# A nanobody on the helical surface of ribosomal protein uL29

The surface in this study is a largely helical patch near the N-terminus of the large ribosomal subunit protein uL29 from Asgard group archaea. It mixes polar and charged side chains with a few hydrophobic ones. The binder is a nanobody of 126 residues.

Target sequence: MATLKMREIRYMTAVQRKNQLKRLHKDLAHLRAGISTGGSLEKPSQVKQVKKTIARILTVMKENGELESNNT

Starting nanobody: QVQLQESGGGLVAAGGSLRLSCAASGNTDGINTMGWYRQAPGKERELVASILVAGRTAYADSVKGRFTISRDNAKNTVYLAMASLKPEDTAVYYCAATVGPALFPPAVREKEYDYWGQGTQVTVSS

The predicted pose of the binder on its target:
Amino acid sequence: MATLKMREIRYMTAVQRKNQLKRLHKDLAHLRAGISTGGSLEKPSQVKQVKKTIARILTVMKENGELESNNT
Amino acid sequence: QVQLQESGGGLVAAGGSLRLSCAASGNTDGINTMGWYRQAPGKERELVASILVAGRTAYADSVKGRFTISRDNAKNTVYLAMASLKPEDTAVYYCAATVGPALFPPAVREKEYDYWGQGTQVTVSS
């Protein structure tokens, strides 16, 4: 199962990256709930892939100044 | 809100070709994945092809080698070039789009698509 590559993440717009990040947090929560209830995750590599993809998106967002906070 | 408008459907003889287009309008900035589904009478709707904003594609096995999906991100339009058409390709073809998931492309499941077009009929006569 192929994850997003850095080139694909950099190709996205800021809105597209934000949408991906939101969905990936949702996916991560679902994977963790399945692991804790099923006990069988056959996919611990999916959790790692999701975390890695989140980190990659955050890196690009930081480089582009897309993580500005309104609480400054 | 996003609206999807399909065009290019019609009647074609077996062995022929058609090219479908789907234009997205409205707040399209967040769309990551677009795709084509089809539904023949009495059957479940099935994936035909999908494409990420960055260009990665996937195809159903039944259409590999005959159909090509492409997209023009500047126009927010996706195309499906269909060649070597068979009577079993007869269906209503739907354009679909989502702002959300691209983690496991192109395996985005049908229920994860946020927006759907009204469909365009493709009929392949024997």

Numbering runs sequentially along each chain and follows no antibody scheme. All structures here are predictions, and every effect on binding is computed from them, not measured. Each variant is built on the current lead, the best design so far, and compared with it.

## Three loops across the patch

The first variant combines G30Y in CDR1, A54V in CDR2 and A102N in CDR3. The backbones of G30 and A102 hydrogen-bond to target N19 and Q20 respectively, while A54 rests against target E8 and Y11. The modelled interface deteriorates, and no reliable pose emerges. Enlarging three small residues may crowd a close fit, but no single edit can be blamed.

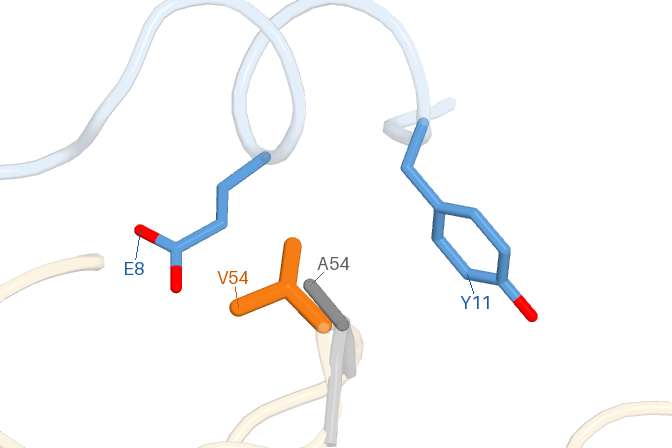
A54V near target E8 and Y11, overlaid on the earlier pose, with the old side chain gray, the new one orange and target residues blue. Only one of the repeated predictions is pictured each time, with dashes for its possible hydrogen bonds; the text counts only contacts that most of the models share.

G30S and A54L revisit two of those sites, joined by L103F, which replaces a CDR3 leucine lying against target L24 and T53. The set is predicted to be damaging. The binder's placement becomes uncertain, leaving no contacts to interpret.

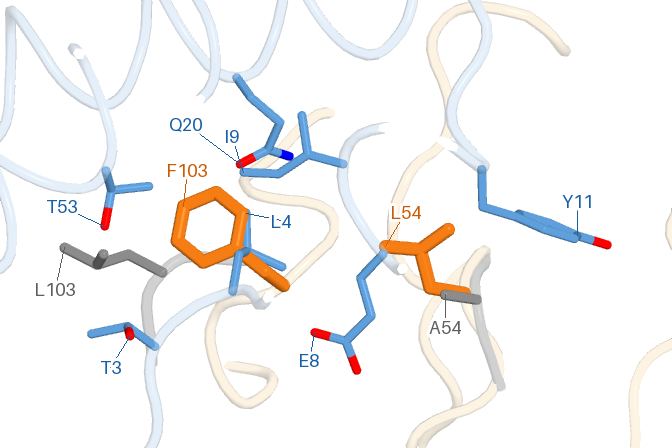
L103F and A54L overlaid on the earlier pose, with target L4, E8, Y11 and T53.

Next come R56K, L103I and P105L. In CDR2, R56 forms a salt bridge with target E8 and a hydrogen bond to the T3 backbone; L103 meets target L24 and T53, and P105 grazes target A2. The modelled interaction gets weaker, again without a dependable pose. Lysine keeps the charge but may be unable to serve both of arginine's partners.

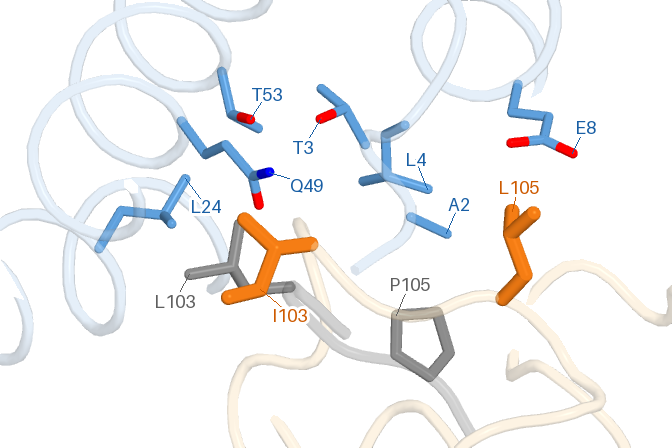
L103I and P105L with target A2, T3, L24 and T53.

Another variant pairs L103F with N32P and L52Y. Besides the leucine's contacts with target L24 and T53, it alters a CDR1 asparagine lying against target Q16 and Q20 and a CDR2 leucine that brushes target L4. The modelled interface deteriorates. With the pose unresolved, distortion of CDR1 by proline is only one possible cause.

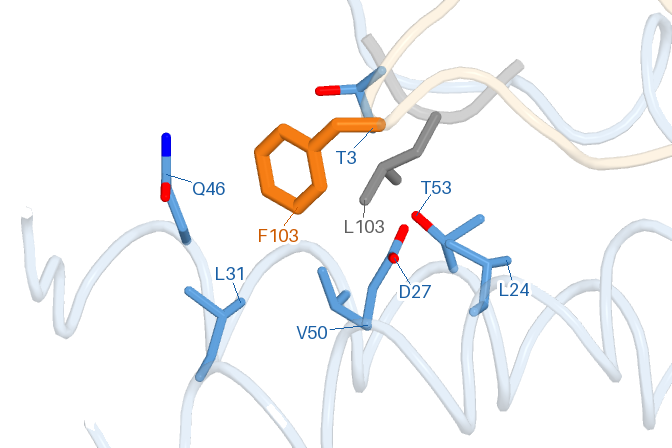
L103F among target L24, D27, V50 and T53.

D29Y, L103P and F104W follow. Binder D29 skims target T13, V15 and Q16, L103 sits on target L24 and T53, and F104 leans on target Q46. These edits are predicted to be damaging and yield no trustworthy pose. A proline next to a bulkier ring could reshape the CDR3 tip.

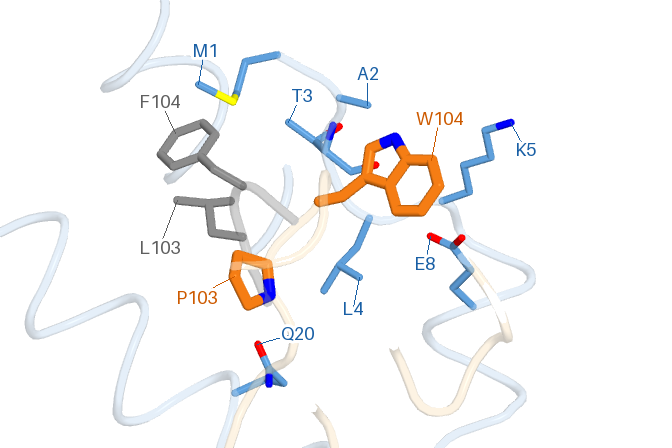
L103P and F104W overlaid on the earlier pose, with target M1 to K5, E8 and Q20.

G100H, A102G and F104L all fall in CDR3, where G100 and A102 make backbone hydrogen bonds to target Q20 and F104 touches target Q46. The modelled interaction gets weaker and the binder cannot be placed with confidence. Moving a glycine may change the loop's preferred shape. None of the edits so far is kept.

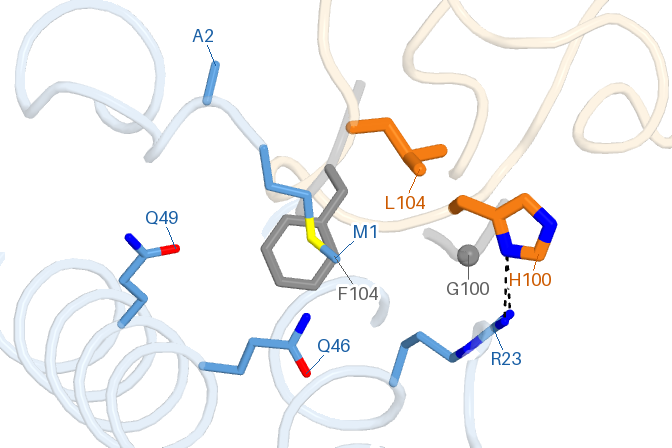
F104L and G100H with target R23, Q46 and Q49.

## Around target Q20

N32D alone puts a negative charge on the binder residue lying against target Q16 and Q20. It is predicted to be damaging, and the pose is again uncertain. Aspartate lacks asparagine's side-chain hydrogen-bond donor, which may matter in this particular arrangement of the loops.

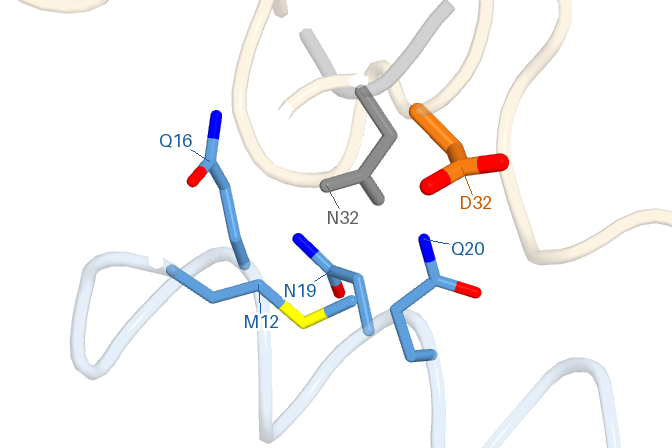
N32D beside target Q16, N19 and Q20.

P101A removes a CDR3 proline that rests on target R23. The modelled interface improves, and this variant becomes the current lead. A101 touches target L4 and makes a backbone hydrogen bond to Q20, while binder V99 reaches target N19 and the backbone of binder E112 bonds to target R23. Several contacts disappear, including the G100 bond to target Q20 and the L103 contact with target T53. A less constrained loop probably settles differently.

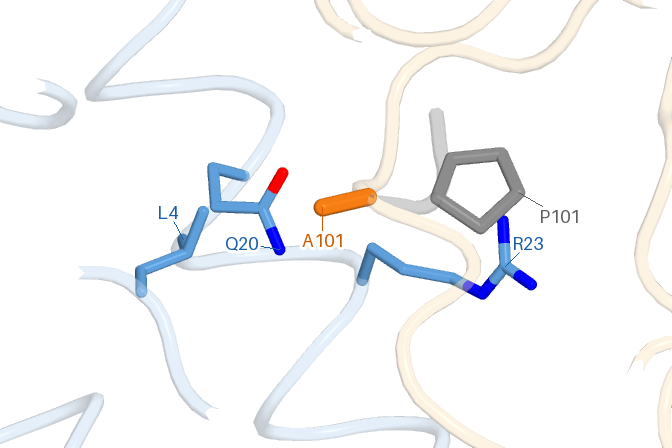
P101A with target L4, Q20 and R23.

## The CDR3 tip and its surroundings

G55L, L103Y and P105E are introduced together. In the current lead, G55 of CDR2 and P105 have no lasting target contact, and L103 only grazes target A2 and T3. The modelled interaction gets much stronger, and all three edits are carried forward.

The pose shifts. Y103 lies against target R23, L24 and D27, hydrogen-bonding to D27 and to the backbones of the other two. L55 covers target Y11, which binder V53 and A54 leave for target M12 and L4; E105 finds no steady partner. Tyrosine plausibly suits its site by offering both a broad ring and a polar tip, though the gain belongs to the whole set.

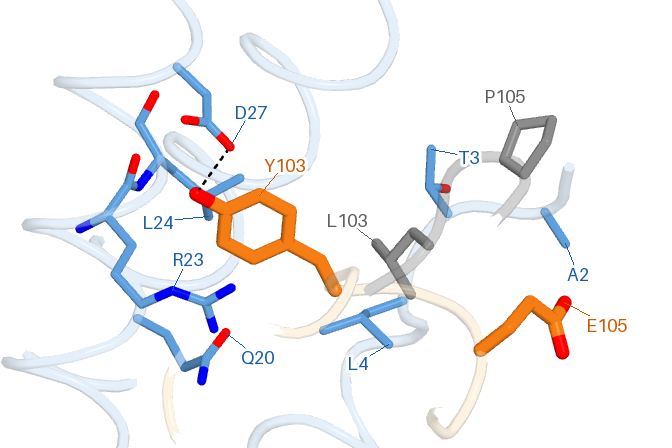
L103Y and P105E with target R23, L24, D27 and nearby residues.

A101P restores the proline where the alanine backbone now bonds to target R23. The modelled interface deteriorates, so alanine stays. P101 only skims target R23 and D27, and new bonds from binder G30 and N32 to R23 apparently fail to compensate in this setting.

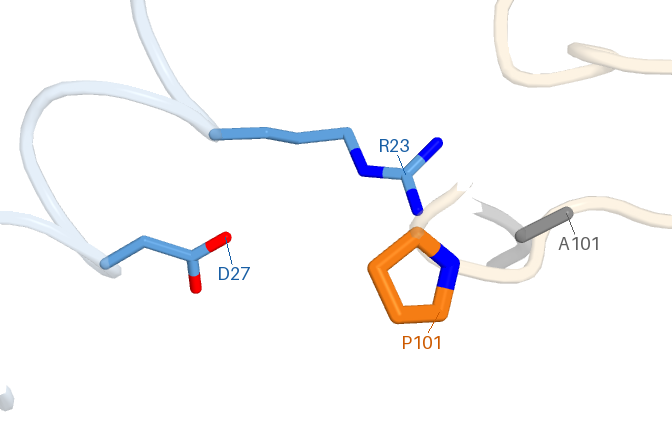
A101P beside target R23 and D27.

G100S adds a small side chain to a binder glycine in faint contact with target R23. It is predicted to be severely damaging. Serine touches R23 just as lightly, but binder Y103 loses its bond to the R23 backbone. Glycine may permit a loop shape that positions the tyrosine.

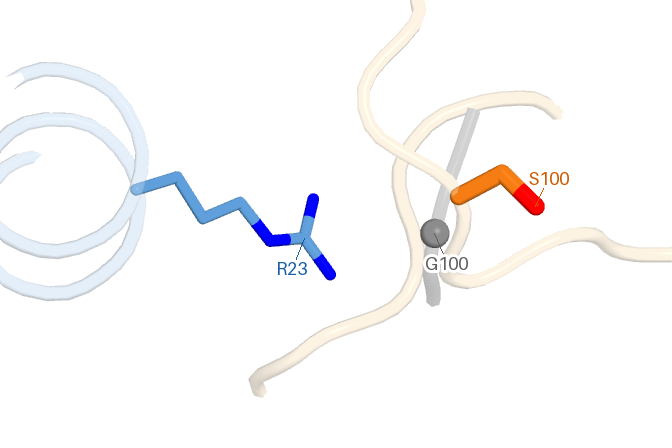
G100S next to target R23.

The next variant carries R56K, V99T and F104W. Binder R56 holds target E8 and the T3 backbone, V99 brushes target R23, and F104 now nestles against target T3, L4 and T53. The modelled interaction gets far weaker, with no credible pose. Two well-connected residues change at once, and disturbing either might be enough.

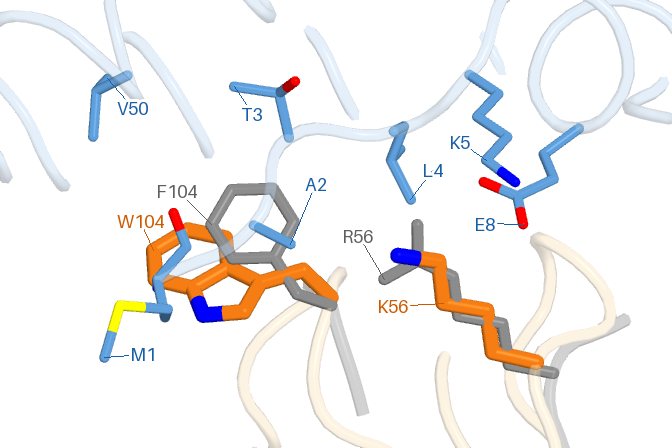
F104W and R56K with target M1 to K5, E8 and V50.

G30S, V99D and Y103F alter two binder residues that just reach target N19 and R23 respectively, plus the tyrosine bonded to target R23, L24 and D27. The modelled interface deteriorates sharply. S30 and D99 remain marginal, while F103 lies against target D27 and V50 without any of the tyrosine's hydrogen bonds. The missing hydroxyl is the likeliest cause, although it is not tested alone.

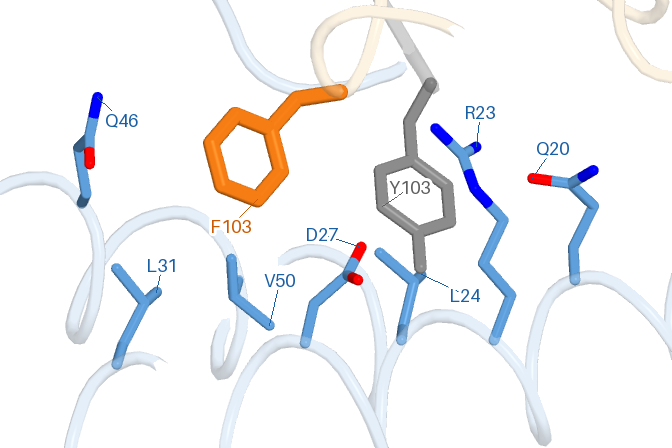
Y103F among target R23, L24, D27 and V50.

## CDR1 beside target N19 and R23

G30L, N32D and A101P come next. Binder G30 hardly meets target N19, N32 hydrogen-bonds to target Q20, and the A101 backbone bonds to target R23. The combination is predicted to be advantageous and becomes the current lead.

L30 lies across target N19 and R23 and bonds to R23 through its backbone. P101 presses on R23 and gains a backbone bond to target S40, while D32 only grazes target Q20 and R23. Leucine and proline may together enclose the arginine's long aliphatic stem. A101P alone was unfavorable on the same lead, as was N32D on the starting design, so context evidently matters.

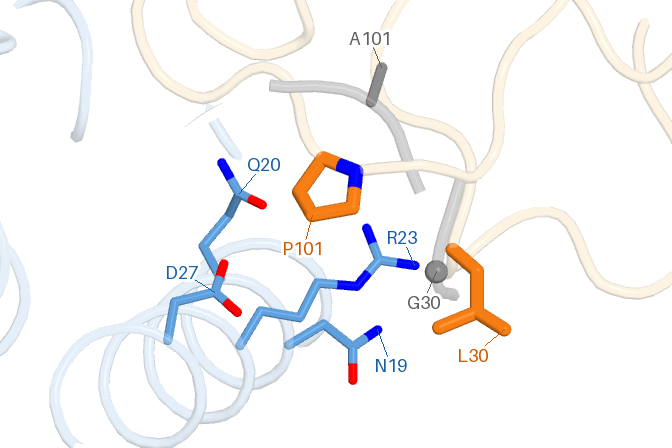
A101P and G30L around target N19, Q20, R23 and D27.

## The margins of the interface

Y113F removes a hydroxyl from a CDR3 residue with no persistent target contact. It is predicted to be tolerated, with essentially no change, and is not kept. Phenylalanine also stays clear of the target.

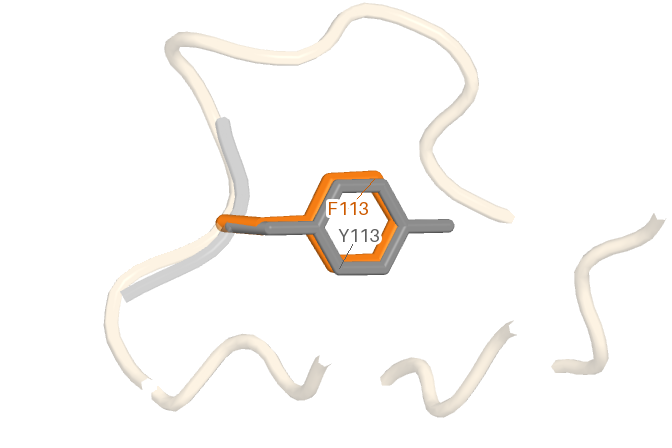
Y113F, with no target residue close enough to draw.

L52N puts a polar side chain at a CDR2 position that now has no steady partner on the target. The modelled interaction gets stronger, and the edit joins the current lead. N52 makes no stable contact either. Its neighbor V53 gains target Q20, while a few contacts elsewhere lapse. The contacts do not explain the gain, which may be an indirect effect on loop shape.

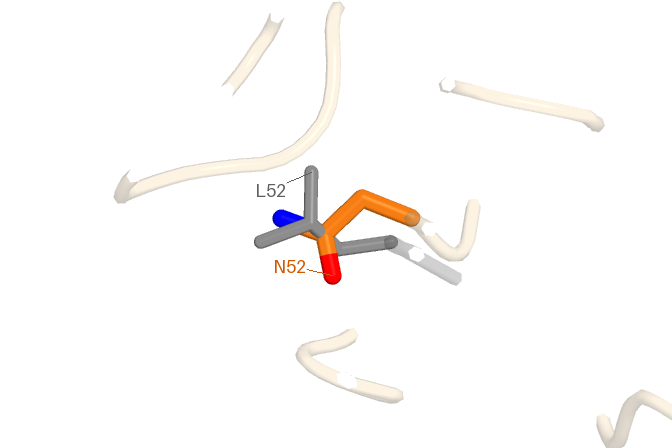
L52N, with no target residue near enough to show.

G100S is tried on this lead, where the glycine still brushes target R23. Once more the modelled interface deteriorates greatly. Serine holds no contact, and losses spread through the binder: L30 leaves target R23, V53 leaves target Q20, and R56 loses a bond to the target A2 backbone. This again suggests a structural role for glycine.

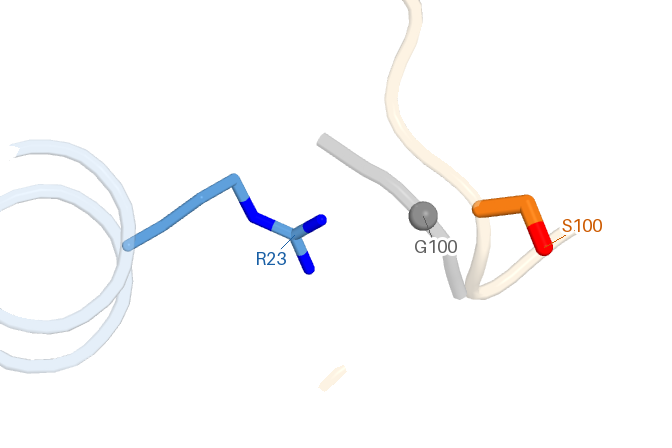
G100S beside target R23.

Y113F is also repeated, with the tyrosine still away from the target. The modelled interaction is about unchanged, and the current lead stands. The new ring touches no target residue steadily, so the hydroxyl seems unimportant for recognition.

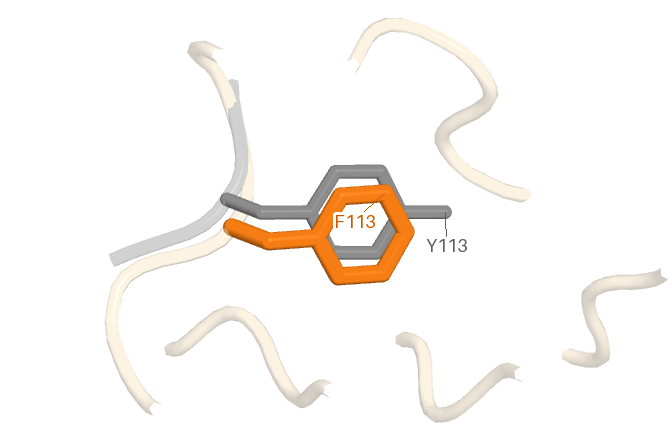
Y113F, with no target residue within drawing range.

## What this target wants

The best design carries G30L, N32D, L52N, G55L, L103Y and P105E, with position 101 back at proline. Its modelled interface is much improved over the start and is predicted with confidence.

Final nanobody: QVQLQESGGGLVAAGGSLRLSCAASGNTDLIDTMGWYRQAPGKERELVASINVALRTAYADSVKGRFTISRDNAKNTVYLAMASLKPEDTAVYYCAATVGPAYFEPAVREKEYDYWGQGTQVTVSS

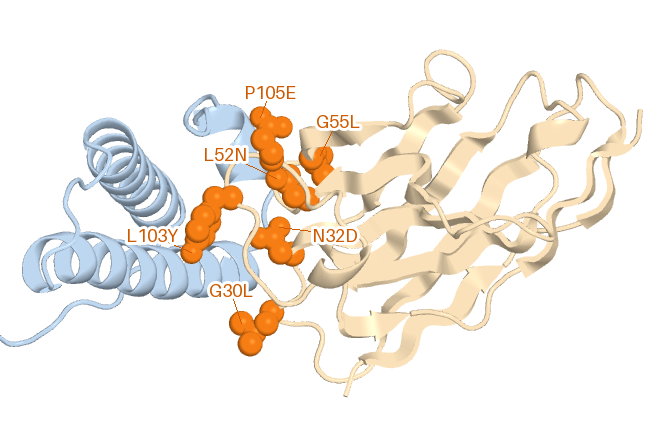
The final complex, with the target pale blue, the binder pale orange and side chains that differ from the start as orange spheres.

The predictions favor a binder built around target R23, L24 and D27. Tyrosine at binder position 103 supplies both packing and hydrogen bonds there, while L30 and P101 add nonpolar surface against R23. Toward the target's N-terminus, they favor arginine at binder position 56, pairing with target E8 and the A2 and T3 backbones, and phenylalanine at 104, against target M1, T3, L4, Q49 and T53. In between, the binder's hydrophobic V53 and L55 cover target M12 and Y11, and framework N73 hydrogen-bonds to target Q16 and the Y11 backbone.

Away from these contacts, the models prefer glycine to serine at binder position 100 and asparagine to leucine at 52, and accept either ring tried at 113. The clearest edit to avoid is G100S. R56K, F104W and phenylalanine at 103 also warrant caution, although each appears only in combination with other edits. Positions 32 and 101 are best judged together with their neighbors, since the same side chains appear in both stronger and weaker modelled interfaces.